# Side-chain changes in a nanobody against a Tsukamurella excisionase-family protein

A loop glycine, set between a leucine and an isoleucine, marks the binding site on this target, an excisionase-family protein from Tsukamurella with a DNA-binding domain. Hydrophobic helix residues flank it, with charged residues farther out. All structures and binding outcomes here were computed, and experiments would be needed to confirm them.

Target sequence (possibly a single domain): MTTTQTNPSTTSDIDELRSRAAISIPRAGEILGISRANAYSLADRGELPSIALGGRRLVPTAALRAMLGVEA

Starting nanobody sequence: QVQLQESGGGLVQAGGSLRLSCTVSGRTYAIGLLGWFRQAAGKGREFVAAMNWRTGDTYHTDSVKGRFTISKDSAKNTMYLQMNSLKPEDTAVYYCAHSVTVIGPRSEDRYHNWGQGTQVTVSS

Predicted starting complex, target first:
């Protein structure tokens, strides 16, 4: 059995932002290169865009791409 | 995580010059701000200079304006601080810092990742 994993390179992380509509706050932190605690702090400040969905907070990938200056 | 490594510190006479370097590794697409802060013995950490990595806009504290110039080499993911006309009051540990946002370039609490620091000592 072969497990296909997303390439951990910079390109692979950016491709995830283009293929998915939303990601978790911890995953956004991993992509940004900051701690989970820092990611939640940014979300609490309104500096990491997040939406409430079904009792969870998610980061819209379009907003994260805009924050990073990468094209949609 | 983003990792930061400062270099270029040392001992220099007043009126002299030094160039500090800060090399960033890790998630380098996620650089909003890179900043320089310093901490003199017995004092708090204070803002020195910063750069918006994407636009190149720079910020300096008043006491270093005209003497310190911040610049970058994007291919090397390296920020520089050219320090001219150094004074004994510039003696401190200099820290490089990273933020994923461009908000609050002068505010220490806006930076997420920090280097270990490099000592600059300016003798009379």
């Amino acid at each position: 059995m072969t497990t296909t994993q997303t390439n951990p390179s910079t390109t692979s992380d950016i491709d995830e932002l283009r293929s998915r509509a939303a990601i978790s706050i911890p995953r956004a932190g991993e992509i940004l290169g900051i701690s989970r605690a820092n990611a939640y702090s940014l979300a609490d400040r309104g500096e990491l865009p997040s939406i409430a969905l079904g009792g969870r907070r998610l980061v819209p990938t379009a907003a994260l791409r805009a924050m990073l200056g990468v094209e949609a | 995580q983003v990792q930061l490594q400062e270099s270029g510190g040392g001992l220099v006479q007043a009126g002299g010059s030094l160039r500090l370097s800060c090399t960033v590794s890790g998630r380098t697409y996620a650089i909003g701000l890179l900043g320089w802060f310093r901490q003199a013995a017995g004092k708090g950490r204070e803002f020195v200079a910063a750069m918006n990595w994407r636009t190149g806009d720079t910020y300096h504290t008043d006491s270093v304006k005209g003497r310190f110039t911040i610049s970058k080499d994007s291919a090397k993911n390296t920020m520089y601080l050219q320090m001219n006309s150094l004074k004994p009051e510039d003696t401190a540990v200099y820290y490089c810092a990273h933020s994923v946002t461009v908000i609050g370039p002068r505010s220490e609490d806006r930076y997420h990742n920090w280097g270990q620091g490099t000592q600059v000592t300016v003798s009379s």

Numbering is sequential along each chain, with no antibody scheme applied. In the nanobody's CDR1, Arg27 formed a salt bridge with target Asp13, Tyr29 lay against Thr10, Ile14, Ile31 and Leu68, and Ala30 touched Leu32. CDR2 reached the target's Met67 backbone through Arg54. CDR3 spanned target residues from Leu32 and Gly33 to Arg45, Glu47 and Met67.

Each step changed the working design, meaning the best so far, and was compared with it.

## 1. T101S + D109Y + H112Y

T101S + D109Y + H112Y ranked far worse than the starting design, which was kept. In CDR3, His112 had rested against target Ile34, Asn38 and Leu42, while Thr101 and Asp109 only grazed the target. The variant had no reliable binding mode. A larger ring at 112 may fit poorly, although the three changes could not be separated.

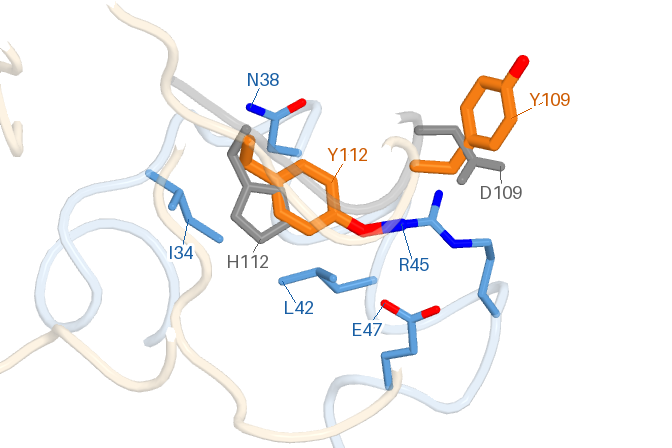
H112Y and D109Y are shown near target Ile34, Asn38, Leu42 and Arg45, with old side chains gray, new ones orange and target residues blue. In every panel, a dashed line is a polar contact in that particular model; the text goes by what most predictions agree on, which may be fewer bonds.

## 2. Y29S + I103R

Y29S + I103R underperformed in silico and was dropped. Binder Tyr29 had covered a largely hydrophobic patch and hydrogen-bonded to the target's Ile31 backbone, and serine is probably too short for either role. Arginine at 103 might have complemented target Glu47, which Ile103 had touched, but the new complex was too uncertain to tell.

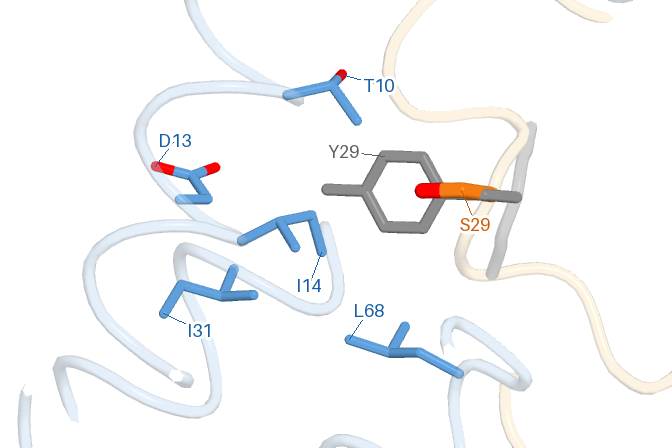
Y29S is shown beside target Thr10, Ile14, Ile31 and Leu68.

## 3. G32S + I103L + D109W

G32S + I103L + D109W outperformed the starting design in silico and became the working design. Binder Trp109 lay against target Arg45, which aspartate had only brushed. An indole offers a broad surface to arginine, a plausible but unisolated source of the gain. Leu103 kept the contact with target Glu47, and binder position 32 still made no lasting contact. Elsewhere, binder Arg27 gained packing against Glu30, while Tyr29 lost Ile14.

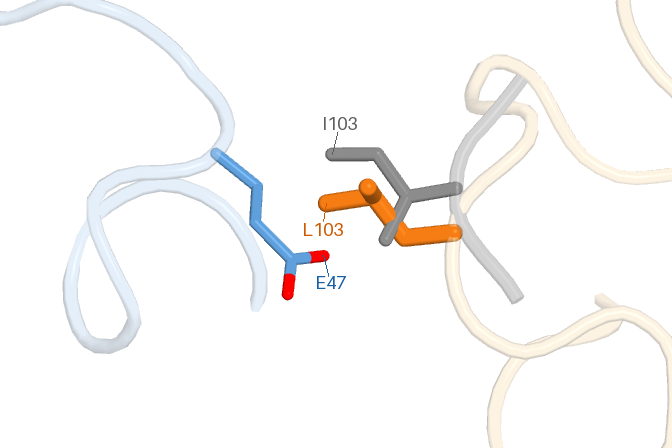
I103L is shown next to target Glu47.

## 4. H112Y + N113G

H112Y + N113G ranked far worse, leaving the step 3 design in place. Binder Asn113 had hydrogen-bonded to the target's Gly33 backbone, and glycine there would remove the side chain and loosen CDR3. No dependable complex emerged. Tyrosine at 112 had now appeared in two poor variants, casting suspicion on it.

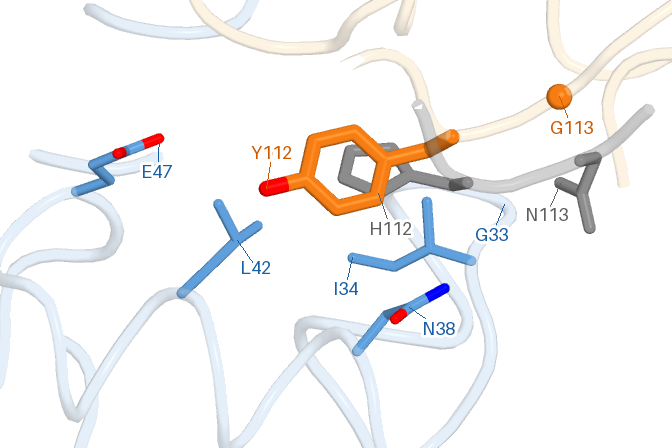
H112Y and N113G are shown with target Gly33, Ile34, Asn38 and Leu42.

## 5. A30L + R110Q + H112Q

A30L + R110Q + H112Q underperformed by a wide margin in silico and was discarded. Glutamine cannot keep binder Arg110's salt bridge to target Glu47, although it would relieve the like-charge approach to Arg45. At 112 it lacks histidine's flat ring, and Leu30 may crowd target Leu32. With the binding mode unresolved, any of these could have been responsible.

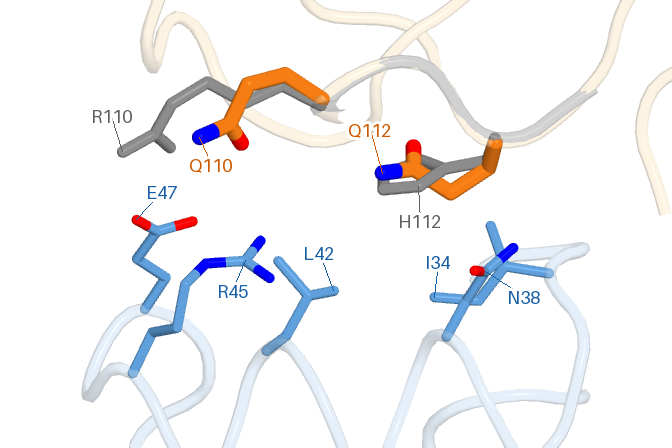
H112Q and R110Q, overlaid on the earlier pose, are shown near target Asn38, Leu42, Arg45 and Glu47.

## 6. R27L + W109Y + N113V

R27L + W109Y + N113V ranked much worse and was not kept. Binder Arg27 had paired with target Asp13, hydrogen-bonded to the Glu30 backbone and touched Glu30, Ile31 and Gly33. Leucine supplies no polar group, valine cannot hydrogen-bond through its side chain as Asn113 can, and tyrosine offers target Arg45 a smaller ring. The variant's contacts could not be established.

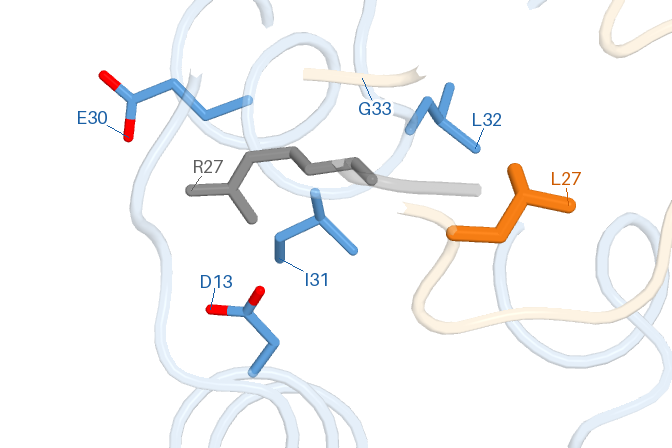
R27L is shown among target Asp13, Glu30, Ile31 and Gly33.

## 7. R27G + V100L + R110K

With R27G + V100L + R110K, the design fell far behind in silico and was set aside. Binder Val100 had nestled against target Leu32 and Met67, where leucine may be too long. Lys110 retained the charge that suits target Glu47 but lacked arginine's forked tip, and Gly27 gave up its side chain entirely. No trustworthy pose was available to distinguish these effects.

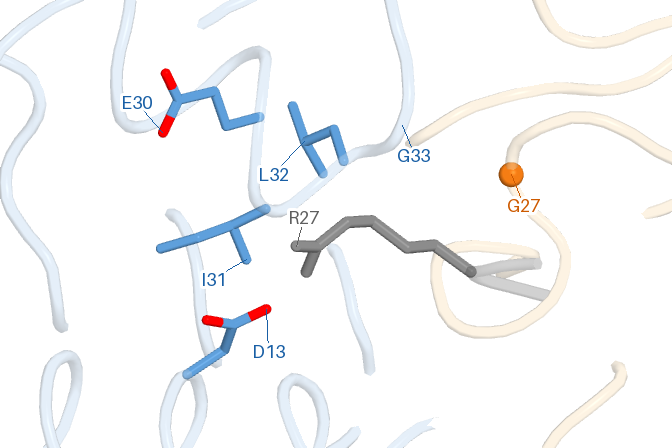
R27G is shown near target Asp13, Glu30, Ile31 and Gly33.

## 8. R27K + H112F

R27K + H112F also ranked far worse and was rejected. Lysine preserved the charge facing target Asp13, and phenylalanine preserved a ring facing Ile34 and Leu42, yet the binder's placement became uncertain. Histidine's smaller size or its polarity beside target Asn38 may matter, though the lysine could also have contributed.

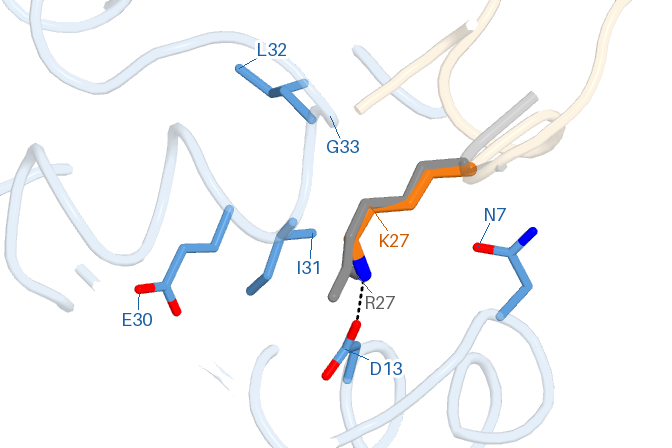
R27K is shown with target Asp13, Glu30, Ile31 and Gly33.

## 9. W109D + H112S

W109D + H112S heavily underperformed in silico, so the working design stood. Aspartate gave up the broad contact with target Arg45, while serine would leave Ile34 and Leu42 less covered. The variant had no well-defined binding mode. Because Asp109 had been compatible with the starting interface, the loss of His112 was the likelier cause.

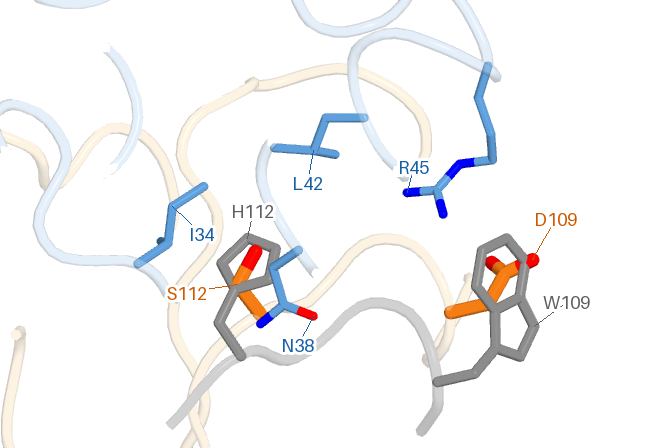
H112S and W109D are shown beside target Ile34, Asn38, Leu42 and Arg45.

## 10. R27Q + L33I

R27Q + L33I ranked better and was carried forward. Binder Gln27 touched target Gly33 but lost the Asp13 salt bridge and the Glu30 hydrogen bond, so neither was essential in the model. A neutral side chain also ended a close like-charge approach to the target's own Arg27, which may have helped. Binder position 33 had no persistent target contact before or after, although isoleucine could have influenced the loop's shape.

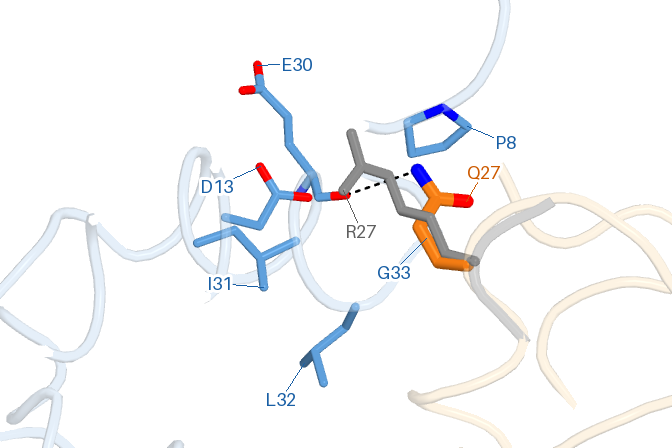
R27Q is shown near target Asp13, Glu30, Leu32 and Gly33.

## 11. L103W + R110Y + N113D

L103W + R110Y + N113D ranked far below the step 10 design, which was retained. Tyr110 removed the binder's charge partner for target Glu47, and Trp103 added bulk near the same residue. Aspartate at 113 lacks the amide donor that asparagine may have offered the target's Gly33 backbone. These explanations remained tentative because no credible complex was obtained.

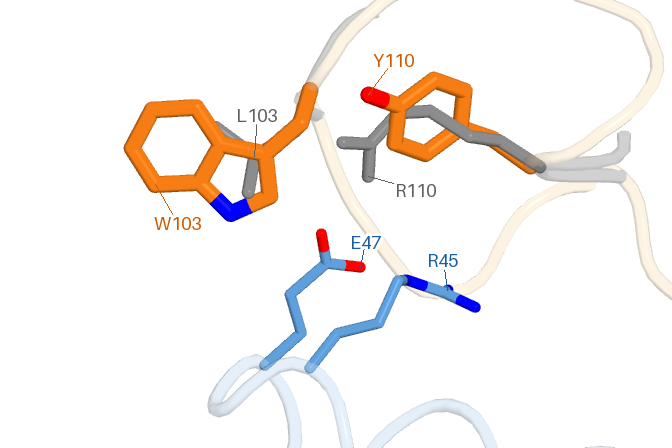
L103W and R110Y, overlaid on the earlier pose, are shown with target Arg45 and Glu47.

## 12. Q27R + L103P + H112L

Q27R + L103P + H112L underperformed sharply in silico and was abandoned. Arginine at binder position 27 had been accommodated earlier, so the unresolved pose more probably reflected the CDR3 changes. Proline would constrain the loop near target Glu47, and Leu112 would offer Ile34, Asn38 and Leu42 neither a ring nor a polar group.

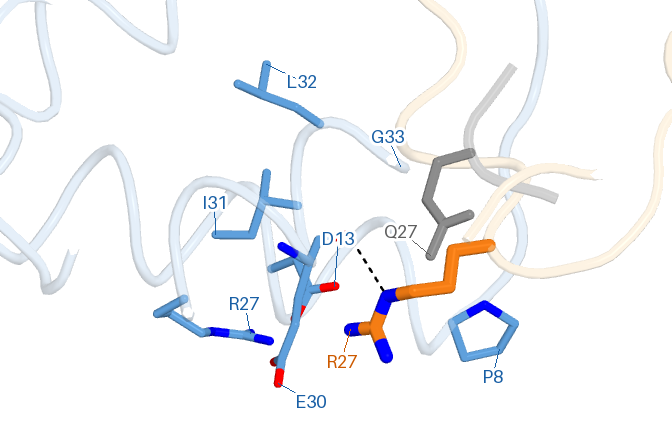
Q27R is shown among target Asp13, Arg27, Glu30 and Gly33.

## 13. Y29F + T101V

Y29F + T101V, two small changes, ranked far worse and went no further. Each removed a hydroxyl. Binder Thr101 had only skimmed target Leu42, Glu47 and Met67, whereas Tyr29's hydroxyl probably supplied the hydrogen bond to the Ile31 backbone. The binder could no longer be placed reliably, suggesting that a ring alone was insufficient, although Thr101 may also have supported CDR3.

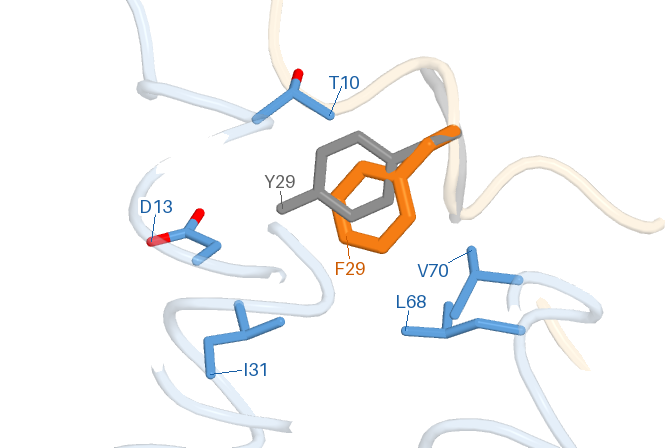
Y29F, overlaid on the earlier pose, is shown against target Thr10, Ile31 and Leu68.

## 14. G26Q + Y29R

G26Q + Y29R underperformed severely in silico and was not adopted. Arginine would put a flexible, charged chain where binder Tyr29 had met target Thr10, Ile31 and Leu68, a mostly nonpolar surface. Gly26 had made no regular contact, but replacing it could restrict the CDR1 backbone. The new contacts were indeterminate.

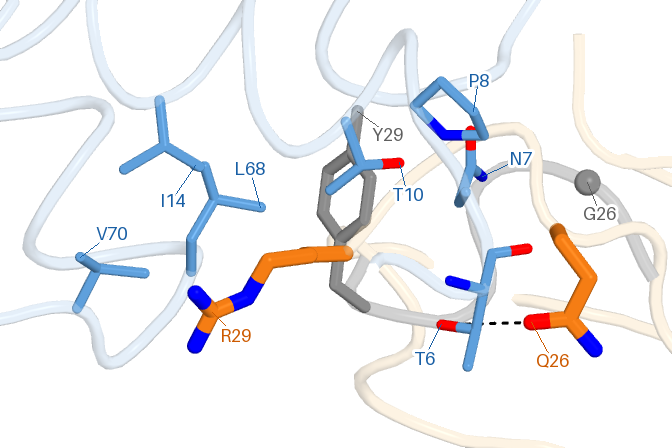
Y29R and G26Q are shown near target Pro8, Thr10, Ile14 and Leu68.

## 15. A30I + V100S

A30I + V100S ranked much worse, and the working design was unchanged. Both binder positions had touched target Leu32, with Val100 also reaching Met67. Isoleucine may overfill the space at 30, as leucine may have in step 5, while serine would reduce hydrophobic cover at 100. The prediction gave no firm pose to test either idea.

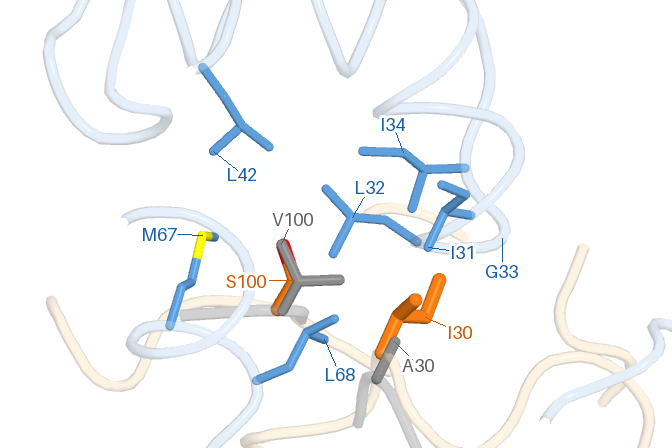
V100S and A30I, overlaid on the earlier pose, are shown around target Leu32 and Met67.

## 16. Y29R + R54K + V100T

Y29R + R54K + V100T greatly underperformed in silico and was discarded. Besides losing Tyr29's ring, the binder lost Arg54, which had hydrogen-bonded to the target's Met67 and Leu68 backbones, and lysine may not span both. Threonine matched Val100's shape but would bring a hydroxyl toward target Leu32 and Met67. The complex was too poorly defined to apportion the loss.

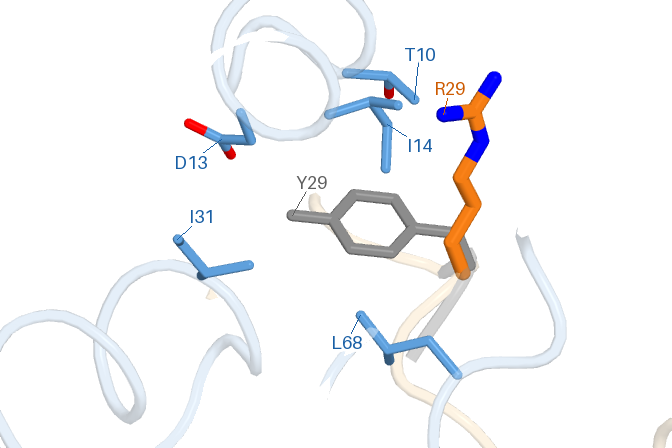
Y29R, overlaid on the earlier pose, is shown beside target Thr10, Ile31 and Leu68.

## 17. V102A + L103K

V102A + L103K outperformed the working design in silico and replaced it. Binder position 102 stayed out of steady contact, and Lys103 only grazed target Glu47, which leucine had rested against. Lysine's charge may suit that acidic neighbor, but no salt bridge appeared, and arginine there had been part of a weaker-ranked variant in step 2. The contacts did not explain the gain.

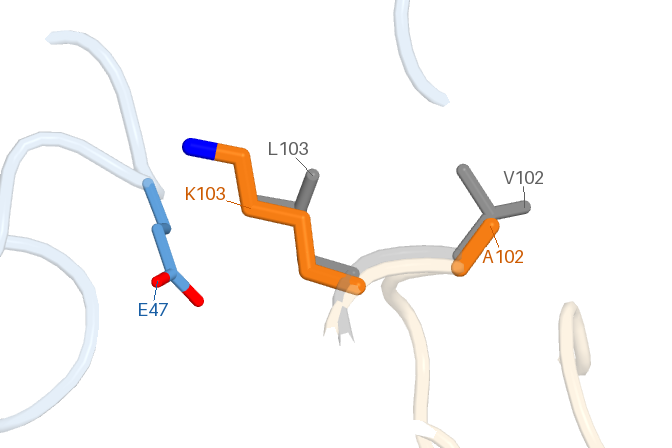
L103K and V102A are shown near target Glu47.

## The resulting design

The step 17 design was the best overall and ranked far better than the start, with a confidently predicted interface. It carried R27Q + G32S + L33I + V102A + I103K + D109W.

Final sequence: QVQLQESGGGLVQAGGSLRLSCTVSGQTYAISILGWFRQAAGKGREFVAAMNWRTGDTYHTDSVKGRFTISKDSAKNTMYLQMNSLKPEDTAVYYCAHSVTAKGPRSEWRYHNWGQGTQVTVSS

In this model, binder Gln27 touched target Leu32 and Gly33, and Tyr29 again reached Ile14. Framework Val2 also lay against target Gly33 and formed a backbone-to-backbone hydrogen bond with it.

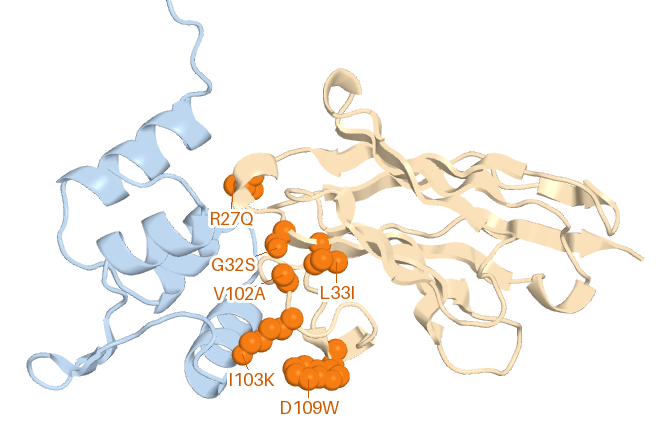
The final complex is shown with the target pale blue, the binder pale orange and side chains that differ from the start as orange spheres.

## What this target wants from a binder

The predictions favored keeping the original contacts on the target's hydrophobic surface: tyrosine at binder position 29 against Ile31 and Leu68, alanine at 30 and valine at 100 against Leu32, and histidine at 112 against Ile34, Asn38 and Leu42. The polar anchors retained were Arg54 at the target's Met67 backbone, Asn113 at the Gly33 backbone and Arg110 opposite Glu47. Every variant that replaced one of these ranked worse, although no change was tested alone.

Predicted gains came with tryptophan at binder position 109 against target Arg45, neutral glutamine at 27, and leucine and then lysine at 103, each alongside changes that made no steady contact. The models argued against adding bulk at 30, altering size or polarity at 100, removing the ring or hydroxyl at 29, and exchanging His112, even for another aromatic residue.